# Antibody Fv variants against a HicA family toxin

The target is a bacterial HicA family protein, the toxin of a toxin–antitoxin addiction module. Its binding site consists mostly of β-strands and adjoining loops, where several arginines lie beside hydrophobic side chains.

Target sequence: MPSLPVISASDAVRALQRLGFIVVRQRGSHIILRKGSQGCVVPNHREIKTGTLAGLLKQGGVSISDFINALSS

Starting Fv: VH: QVQLVQSGAEVKKPGSSVKVSCKASGGTSTNYTDSWVRQAPGQGLEYLGEVFNNFGIENYNKKFKGRVTITADKSTSTAYMELSSLRSEDTAVYYCARTNHPLYEDLGPFQYWGQGTMVTVSS VL: DVVMTQSPLSLPVTLGQPASISCRSSQSLVFIQGGNNLNWFQQRPGQSPRRLIYKVSTRSSGVPDRFSGSGSGTDFTLKISRVEAEDVGVYYCMQYLHDPITFGQGTKLEIK

This is the structural model for those sequences.
Amino acid sequence: MPSLPVISASDAVRALQRLGFIVVRQRGSHIILRKGSQGCVVPNHREIKTGTLAGLLKQGGVSISDFINALSS
Amino acid sequence: QVQLVQSGAEVKKPGSSVKVSCKASGGTSTNYTDSWVRQAPGQGLEYLGEVFNNFGIENYNKKFKGRVTITADKSTSTAYMELSSLRSEDTAVYYCARTNHPLYEDLGPFQYWGQGTMVTVSS
Amino acid sequence: DVVMTQSPLSLPVTLGQPASISCRSSQSLVFIQGGNNLNWFQQRPGQSPRRLIYKVSTRSSGVPDRFSGSGSGTDFTLKISRVEAEDVGVYYCMQYLHDPITFGQGTKLEIK
């Protein structure tokens, strides 16, 4: 099972956008993205803790493997 | 078109708490932000905090250090702001504001405003 | 805290003439995706504030097209192409990006 890296909010948003999410709201502490009826909240941090990243991916219905592939694209 | 109606004026003693209500009518959005701002007599606008109902995001101005609590009752379409440990400098008009957001669009902050609630803290 | 600085603080204008209000932030207001989170509000005497413009240049519903906003980064401008009597009041800029949310000190527009 691939493990999640420690990444920035910018990296996470870019990967989610490659997976079809759209940024629909940003306020300094939180970035909200949606894809269809699914949505997730990315904390605007330089380093997102892996547990937090796993949680937001679950919230958005995004598999870890799809997300990791979107990071390296 | 959304209307925000706030509870009436209050006179409070120092050290007490106040809870201002803000009832929303009109509009059908389930994706909204409820915000609270105050204006001391003859002064500008000061942000207190907000709650984005989708995802349960809460943001509070740290100046108030936990004295502000913003809640909502979805069944009555009513938001509440409670300010505790009142001081004379908390005397102000308190406004609620709301934005109803489409799912895929950010319509910005403070789209609709309440009429204001005067809170007077007298020693 | 991000400081929002407006100029002028007092703006007497002749009816039918243009008006311009400057707003400068102490930090960039650029979103992660390139937009700017700068907003404008009007408060007429004795009334609640109302939003004129959000995201720099997008007019709120019901706001006349004589109001326009521009700018990016740290420097922003609200313009009124032809001032009308109902435009009397105080105008505030507000940044909605950095915690805590902060307003400018206000610009009082008066008809001279």
């Amino acid at each position: 099972m691939p493990s999640l890296p420690v990444i920035s909010a910018s990296d996470a948003v870019r990967a989610l956008q490659r997976l079809g999410f759209i940024v629909v709201r940003q306020r300094g502490s939180h970035i909200i993205l949606r894809k269809g009826s699914q949505g997730c909240v990315v904390p605007n941090h330089r380093e997102i803790k892996t547990g937090t990243l796993a949680g937001l991916l679950k919230q958005g219905g995004v598999s870890i493997s799809d997300f990791i592939n979107a990071l390296s694209s | 078109q959304v209307q925000l109606v706030q509870s009436g004026a209050e006179v409070k003693k120092p050290g007490s708490s106040v809870k201002v209500s803000c009832k929303a009518s009109g509009g059908t959005s389930t994706n909204y932000t409820d915000s609270w701002v105050r204006q001391a007599p003859g002064q500008g606008l000061e942000y207190l905090g907000e709650v984005f109902n989708n995802f349960g995001i809460e943001n509070y101005n740290k100046k108030f250090k936990g004295r502000v609590t913003i809640t909502a009752d979805k069944s009555t379409s009513t938001a509440y702001m409670e300010l505790s440990s009142l001081r004379s400098e908390d005397t102000a008009v308190y406004y609620c504001a709301r934005t109803n957001h489409p799912l895929y669009e950010d319509l910005g902050p403070f789209q609709y405003w309440g009429q204001g609630t005067m809170v007077t803290v007298s020693s | 805290d991000v400081v929002m600085t407006q100029s002028p603080l007092s703006l007497p204008v002749t009816l039918g003439q243009p008006a311009s209000i400057s707003c400068r932030s102490s930090q960039s207001l650029v979103f992660i995706q390139g937009g700017n989170n700068l907003n404008w509000f009007q408060q007429r005497p004795g009334q609640s504030p109302r939003r004129l413009i959000y995201k720099v240049s997008t007019r709120s519903s019901g706001v006349p097209d004589r109001f326009s906003g521009s700018g990016s980064g740290t420097d922003f401008t609200l313009k009124i192409s032809r001032v009308e009597a109902e435009d009397v009041g105080v105008y505030y800029c507000m940044q909605y990006l950095h915690d805590p949310i902060t307003f400018g000190q206000g610009t009082k527009l008066e008809i001279k």

All structures and binding effects described here are computed predictions, not measurements. Numbering is sequential along each chain, and binder residues are marked VH or VL. Each trial mutates the working design, the best variant so far.

## Trial 1: VH Leu103→Ile / VL Leu97→Val

VH Leu103 in CDR-H3 rests against target Arg34. VL Leu97 in CDR-L3 contacts target Gln26 and shares a backbone hydrogen bond with Gly28. The variant is predicted to match the working design and is not kept.

The isoleucine still meets Arg34, but the valine only grazes the target, and VH Glu50 loses its salt bridge to Arg25. Added packing from CDR-L1 may compensate.

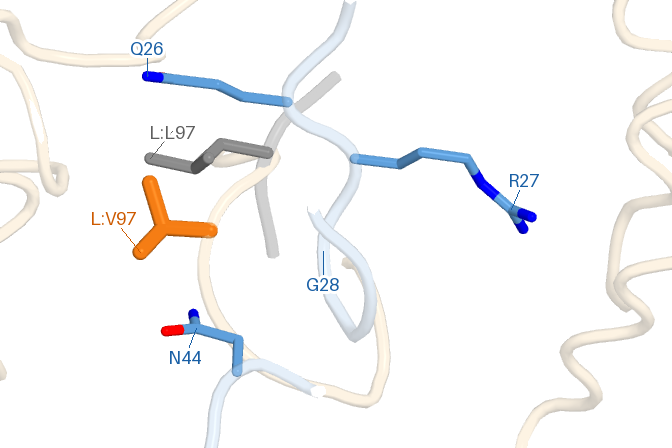
VL Leu97→Val, with the old side chain gray, the new one orange, and target Gln26, Arg27, Gly28 and Asn44 blue. Only one of the repeated predictions is pictured each time, with dashes for its possible hydrogen bonds; the text goes by what most predictions agree on, which may be fewer bonds.

## Trial 2: VH Phe52→Tyr / VL Asp99→Leu

VH Phe52 in CDR-H2 lies against target Arg25 and Ile32, while VL Asp99 in CDR-L3 hydrogen-bonds to Ser29. The computed effect on binding is unfavorable.

No reliable pose emerges. Leucine cannot replace the aspartate's hydrogen bond, and the added hydroxyl may fit poorly, but the two effects cannot be separated.

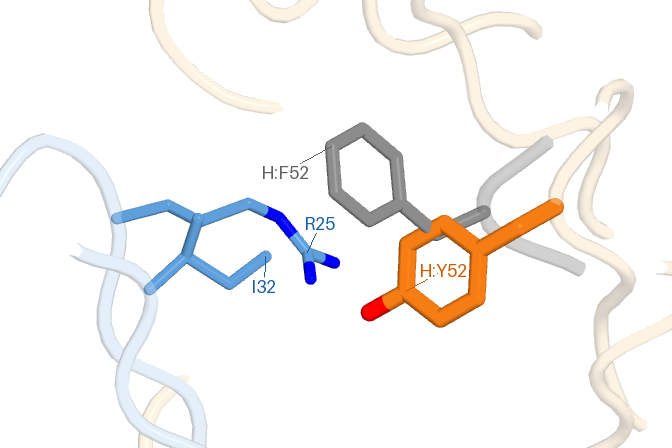
VH Phe52→Tyr, overlaid on the earlier pose, with target Arg25 and Ile32.

## Trial 3: VL Tyr96→Phe

VL Tyr96 in CDR-L3 hydrogen-bonds to target Arg25 and leans on Arg27. Once its hydroxyl is removed, the predicted interaction weakens.

The pose is uncertain, though losing the bond to Arg25 is a plausible cause.

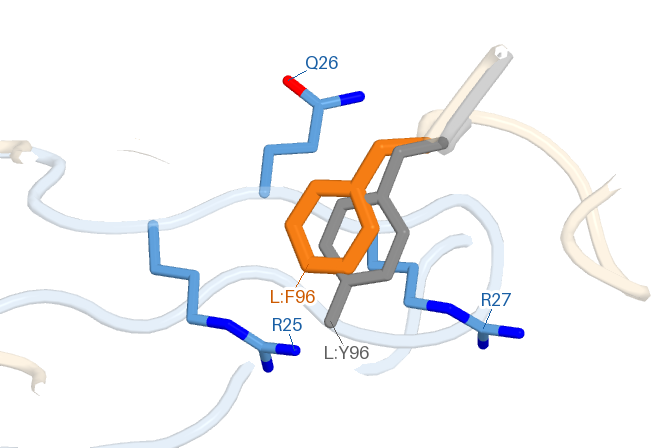
VL Tyr96→Phe, overlaid on the earlier pose, with target Arg25, Gln26 and Arg27.

## Trial 4: VH Glu105→Met / VL Phe31→Asn

VH Glu105 in CDR-H3 brushes target Val24, and VL Phe31 in CDR-L1 sits against Gln26. This pair is predicted to underperform the working design.

The complex cannot be modelled with confidence. Removing a negative charge near a basic site may hurt, but neither mutation is isolated.

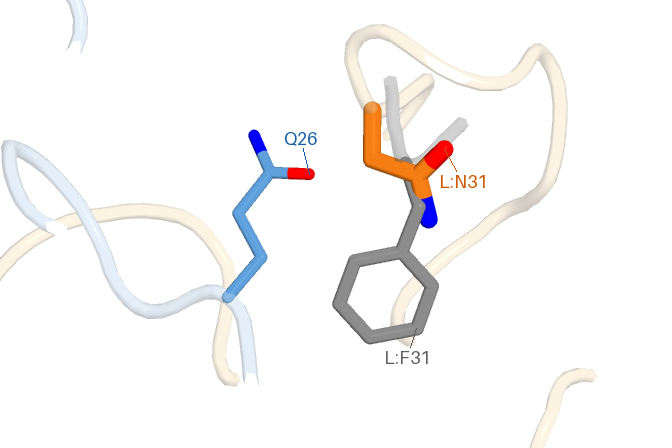
VL Phe31→Asn beside target Gln26.

## Trial 5: VH Tyr104→His

VH Tyr104 in CDR-H3 covers target Arg34 and Gly36 and hydrogen-bonds to the Gly36 backbone. Histidine here is unfavorable for predicted binding.

There is no dependable pose to inspect, but the smaller ring may be unable to span the same contacts.

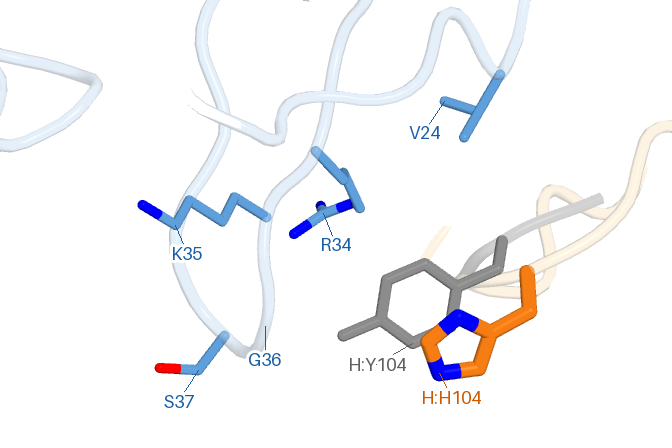
VH Tyr104→His, overlaid on the earlier pose, near target Arg34, Lys35 and Gly36.

## Trial 6: VH Leu103→Gly / VL Ile101→Tyr

VH Leu103 contacts target Arg34, while VL Ile101 in CDR-L3 just reaches Arg27. With both mutations made, the modelled interaction is undermined.

The pose is unresolved. Glycine removes a packing side chain and may loosen CDR-H3, although the tyrosine could also contribute.

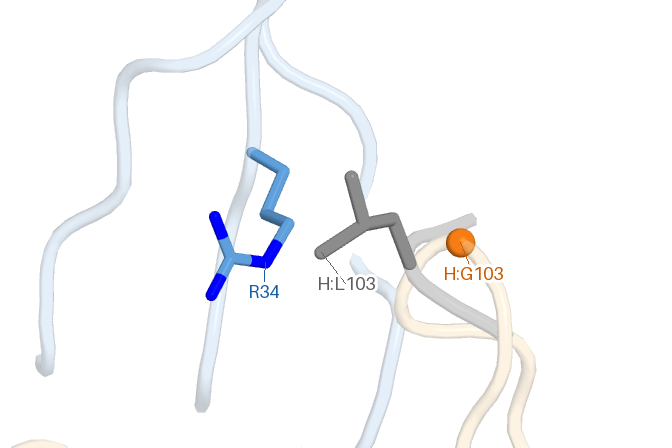
VH Leu103→Gly, overlaid on the earlier pose, with target Arg34.

## Trial 7: VL Ile32→Leu

VL Ile32 in CDR-L1 nestles against target Gln26 and Ile31. The variant is predicted to stand level with the working design, which stays unchanged.

Leucine instead contacts target Val13, and its backbone hydrogen-bonds to Gln26. The exchange appears roughly even.

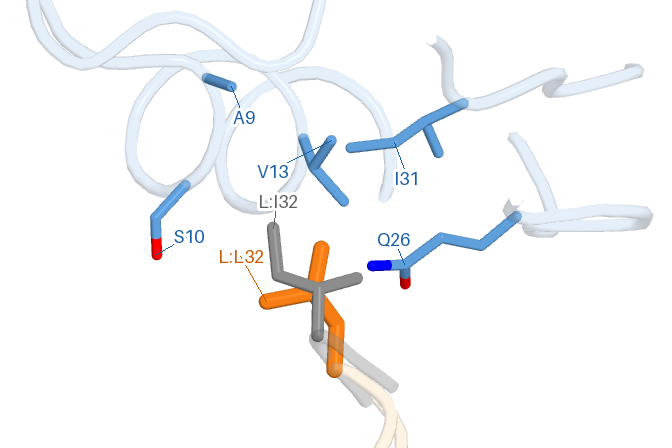
VL Ile32→Leu near target Val13, Gln26 and Ile31.

## Trial 8: VH Glu50→Asp / VL Phe31→Asn

VH Glu50 in CDR-H2 forms salt bridges with target Arg25 and Arg27, and VL Phe31 contacts Gln26. The pair is favorable for predicted binding, and both mutations enter the working design.

The shorter aspartate bridges only Arg27, the asparagine skims Gln26, and VL Ile32 gains contact with target Val23. These contacts do not readily explain the gain, and neither mutation can take sole credit.

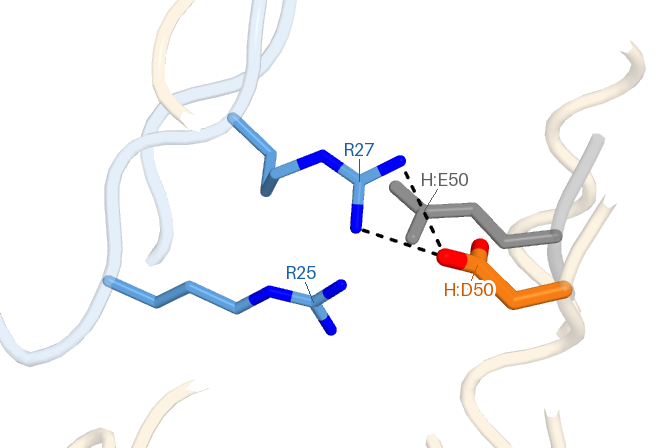
VH Glu50→Asp with target Arg25 and Arg27.

## Trial 9: VH Asn54→Glu

VH Asn54 in CDR-H2 makes only marginal contact with target Arg34. Once it becomes glutamate, the predicted interaction is greatly strengthened, and the mutation is carried forward.

The longer, negatively charged side chain forms a salt bridge with Arg34, the likely source of the gain. Elsewhere, VH His101 replaces VH Phe52 in packing against target Arg25, and CDR-H2 loses contacts with target Ile32.

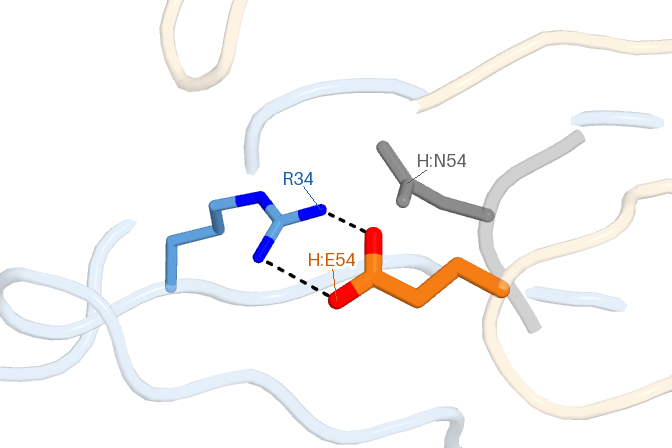
VH Asn54→Glu with target Arg34.

## Trial 10: VH Leu103→Trp / VL Leu97→Gln

VH Leu103 now meets target Arg34 through both packing and a backbone hydrogen bond, while VL Leu97 rests on Gln26. The variant is predicted to fall far below the working design.

Tryptophan makes only glancing contacts, and glutamine trades Gln26 packing for a backbone bond to Gly28. VH Tyr104 also loses its packing against Arg34. The bulky indole may disturb CDR-H3, though either mutation could be responsible.

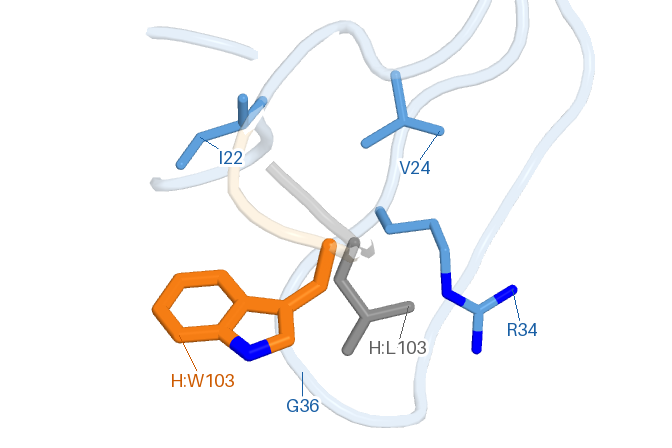
VH Leu103→Trp, with the old binder overlaid on the new pose, near target Ile22, Val24, Arg34 and Gly36.

## Trial 11: VL Ile101→Tyr

VL Ile101 now sits against target Arg27. The computed effect of tyrosine on binding is favorable, and it joins the working design.

Tyrosine itself only brushes Arg27 and Gly28. Arg27 gains a salt bridge with VH Asp106 while losing its bonds to VH Tyr47 and VH Asp50, so the benefit may be indirect. This points toward the glycine as the liability in trial 6, although the background has since changed.

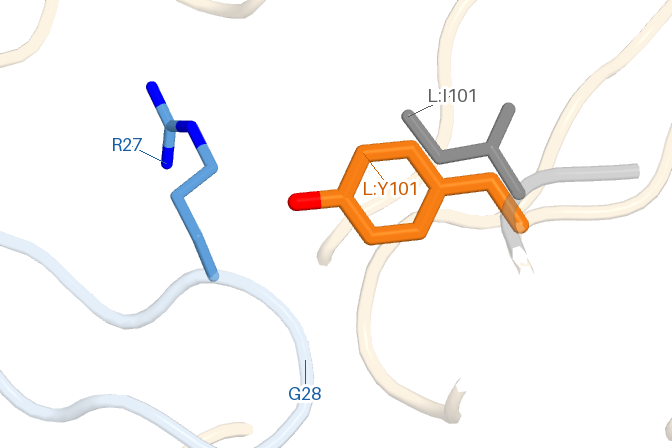
VL Ile101→Tyr with target Arg27 and Gly28.

## Trial 12: VH Phe52→Asp

VH Phe52 by now touches target Arg25 and Ile32 only lightly. With aspartate in place, the predicted interaction is severely undermined.

The aspartate finds no stable target partner, and the pose shifts. Arg27 regains its earlier partners, but the salt bridge from VH Glu54 to Arg34 disappears, along with some CDR-H3 packing. The ring may help position the loops despite its slight direct contact.

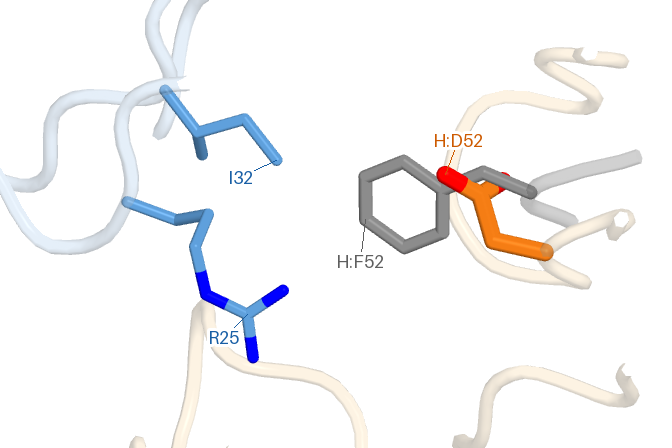
VH Phe52→Asp with target Arg25 and Ile32.

## Trial 13: VH Phe55→Asn / VH His101→Ile

VH Phe55 in CDR-H2 covers target Gly39, Val41 and Gln59, and VH His101 in CDR-H3 lies along Arg25. The pair is predicted to trail the working design by a wide margin.

No trustworthy pose results. Two packing residues change together, and either loss could matter.

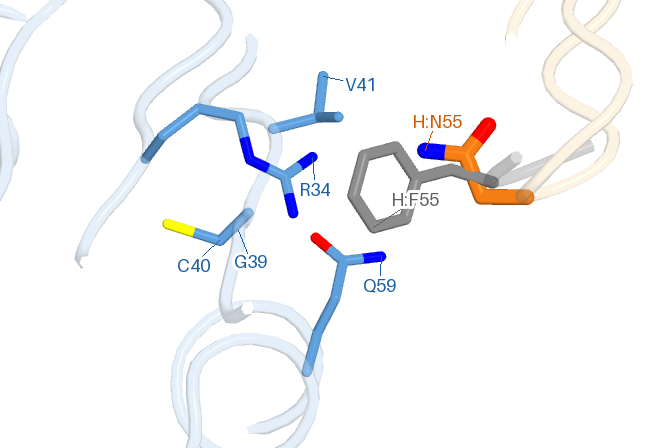
VH Phe55→Asn, overlaid on the earlier pose, near target Gly39, Val41 and Gln59.

## Trial 14: VH Phe55→Leu

Leucine replaces the ring that covers target Gly39, Val41 and Gln59. It has no clear effect on predicted binding, so phenylalanine stays.

Leucine keeps those contacts and adds a backbone hydrogen bond to Gln59, while VH Ile57 regains target Ile32. The patch appears not to require an aromatic ring.

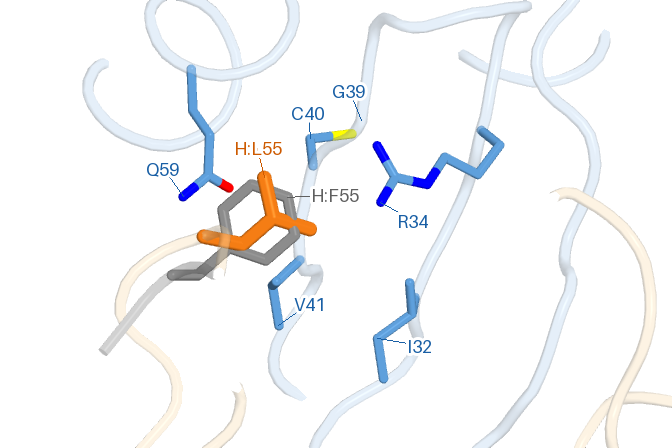
VH Phe55→Leu near target Ile32, Gly39, Val41 and Gln59.

## Trial 15: VH Phe55→Asn

The same phenylalanine, facing target Gly39, Val41 and Gln59, becomes asparagine with no accompanying mutation. Once this change is made, the modelled interaction is much weaker.

Asparagine scarcely reaches Val41 and Gln59. Since the similarly shaped leucine is tolerated, lost hydrophobic packing is the likely cause. This mutation alone could account for trial 13.

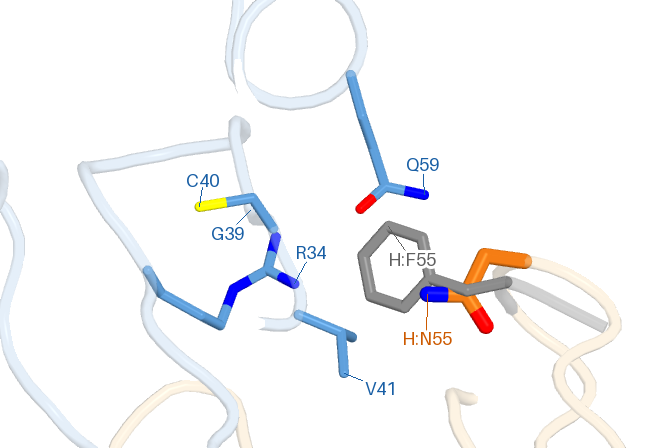
VH Phe55→Asn near target Gly39, Val41 and Gln59.

## Trial 16: VH Pro102→Asp

VH Pro102 in CDR-H3 has no persistent contact with the target. The variant is predicted to perform far worse than the working design.

The new residue's backbone hydrogen-bonds to target Arg25, but Arg27 loses both its salt bridge with VH Asp106 and its packing with VL Tyr96. Proline's rigidity probably maintains a loop shape that supports those contacts.

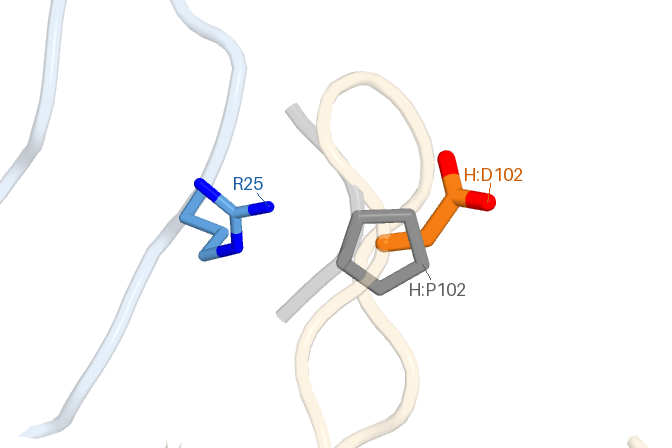
VH Pro102→Asp, with the old binder overlaid on the new pose, beside target Arg25.

## Trial 17: VH Tyr104→Ser

VH Tyr104 lies against target Ile22 and Arg34 and hydrogen-bonds to the Gly36 backbone. Serine is unfavorable for computed binding.

It loses these contacts and merely grazes Val24. Together with the histidine result, this suggests that the position needs tyrosine's size and reach.

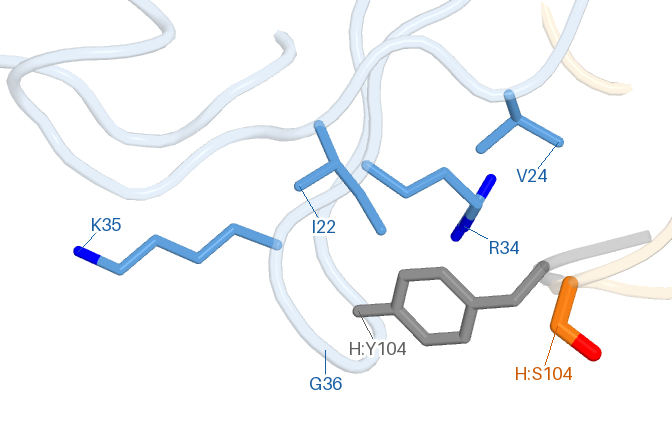
VH Tyr104→Ser near target Ile22, Val24, Arg34 and Gly36.

## The final design

The best design is the one from trial 11, carrying VH Glu50→Asp / VH Asn54→Glu / VL Phe31→Asn / VL Ile101→Tyr. It is predicted to bind far better than the start, and its interface is modelled with confidence.

Final Fv: VH: QVQLVQSGAEVKKPGSSVKVSCKASGGTSTNYTDSWVRQAPGQGLEYLGDVFNEFGIENYNKKFKGRVTITADKSTSTAYMELSSLRSEDTAVYYCARTNHPLYEDLGPFQYWGQGTMVTVSS VL: DVVMTQSPLSLPVTLGQPASISCRSSQSLVNIQGGNNLNWFQQRPGQSPRRLIYKVSTRSSGVPDRFSGSGSGTDFTLKISRVEAEDVGVYYCMQYLHDPYTFGQGTKLEIK

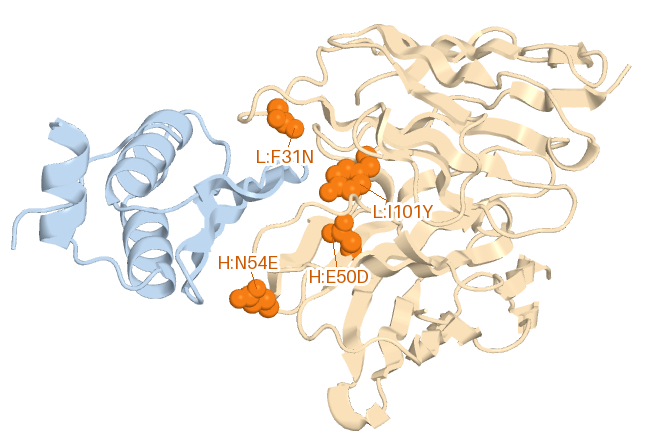
The final complex, with the target pale blue, the binder pale orange, and side chains that differ from the start as orange spheres.

## What this target wants from a binder

The predictions favor acidic side chains placed to reach the target's arginines: VH Glu54 at Arg34, the clearest single gain, and VH Asp106 at Arg27, a pairing that appears with tyrosine at VL 101. Charge alone is not enough, since aspartate in place of VH Phe52 or VH Pro102 is strongly disfavored, probably because those residues shape the loops.

They also favor a hydrophobic residue, phenylalanine or leucine, at VH 55 over target Val41, and tyrosine at VH 104 and VL 96. Leucine suits VH 103, and isoleucine appears tolerated. Around these, VH His101 meets target Arg25, VH Ile57 meets His30 and Val41, CDR-L1 holds Val23 and Gln26, and VL Asp99 hydrogen-bonds to Ser29.

The predictions argue against a small polar residue at VH 55, a shorter side chain at VH 104, and removal of the VL Tyr96 hydroxyl. Glycine and tryptophan at VH 103 also look risky, though each appears only alongside a second mutation.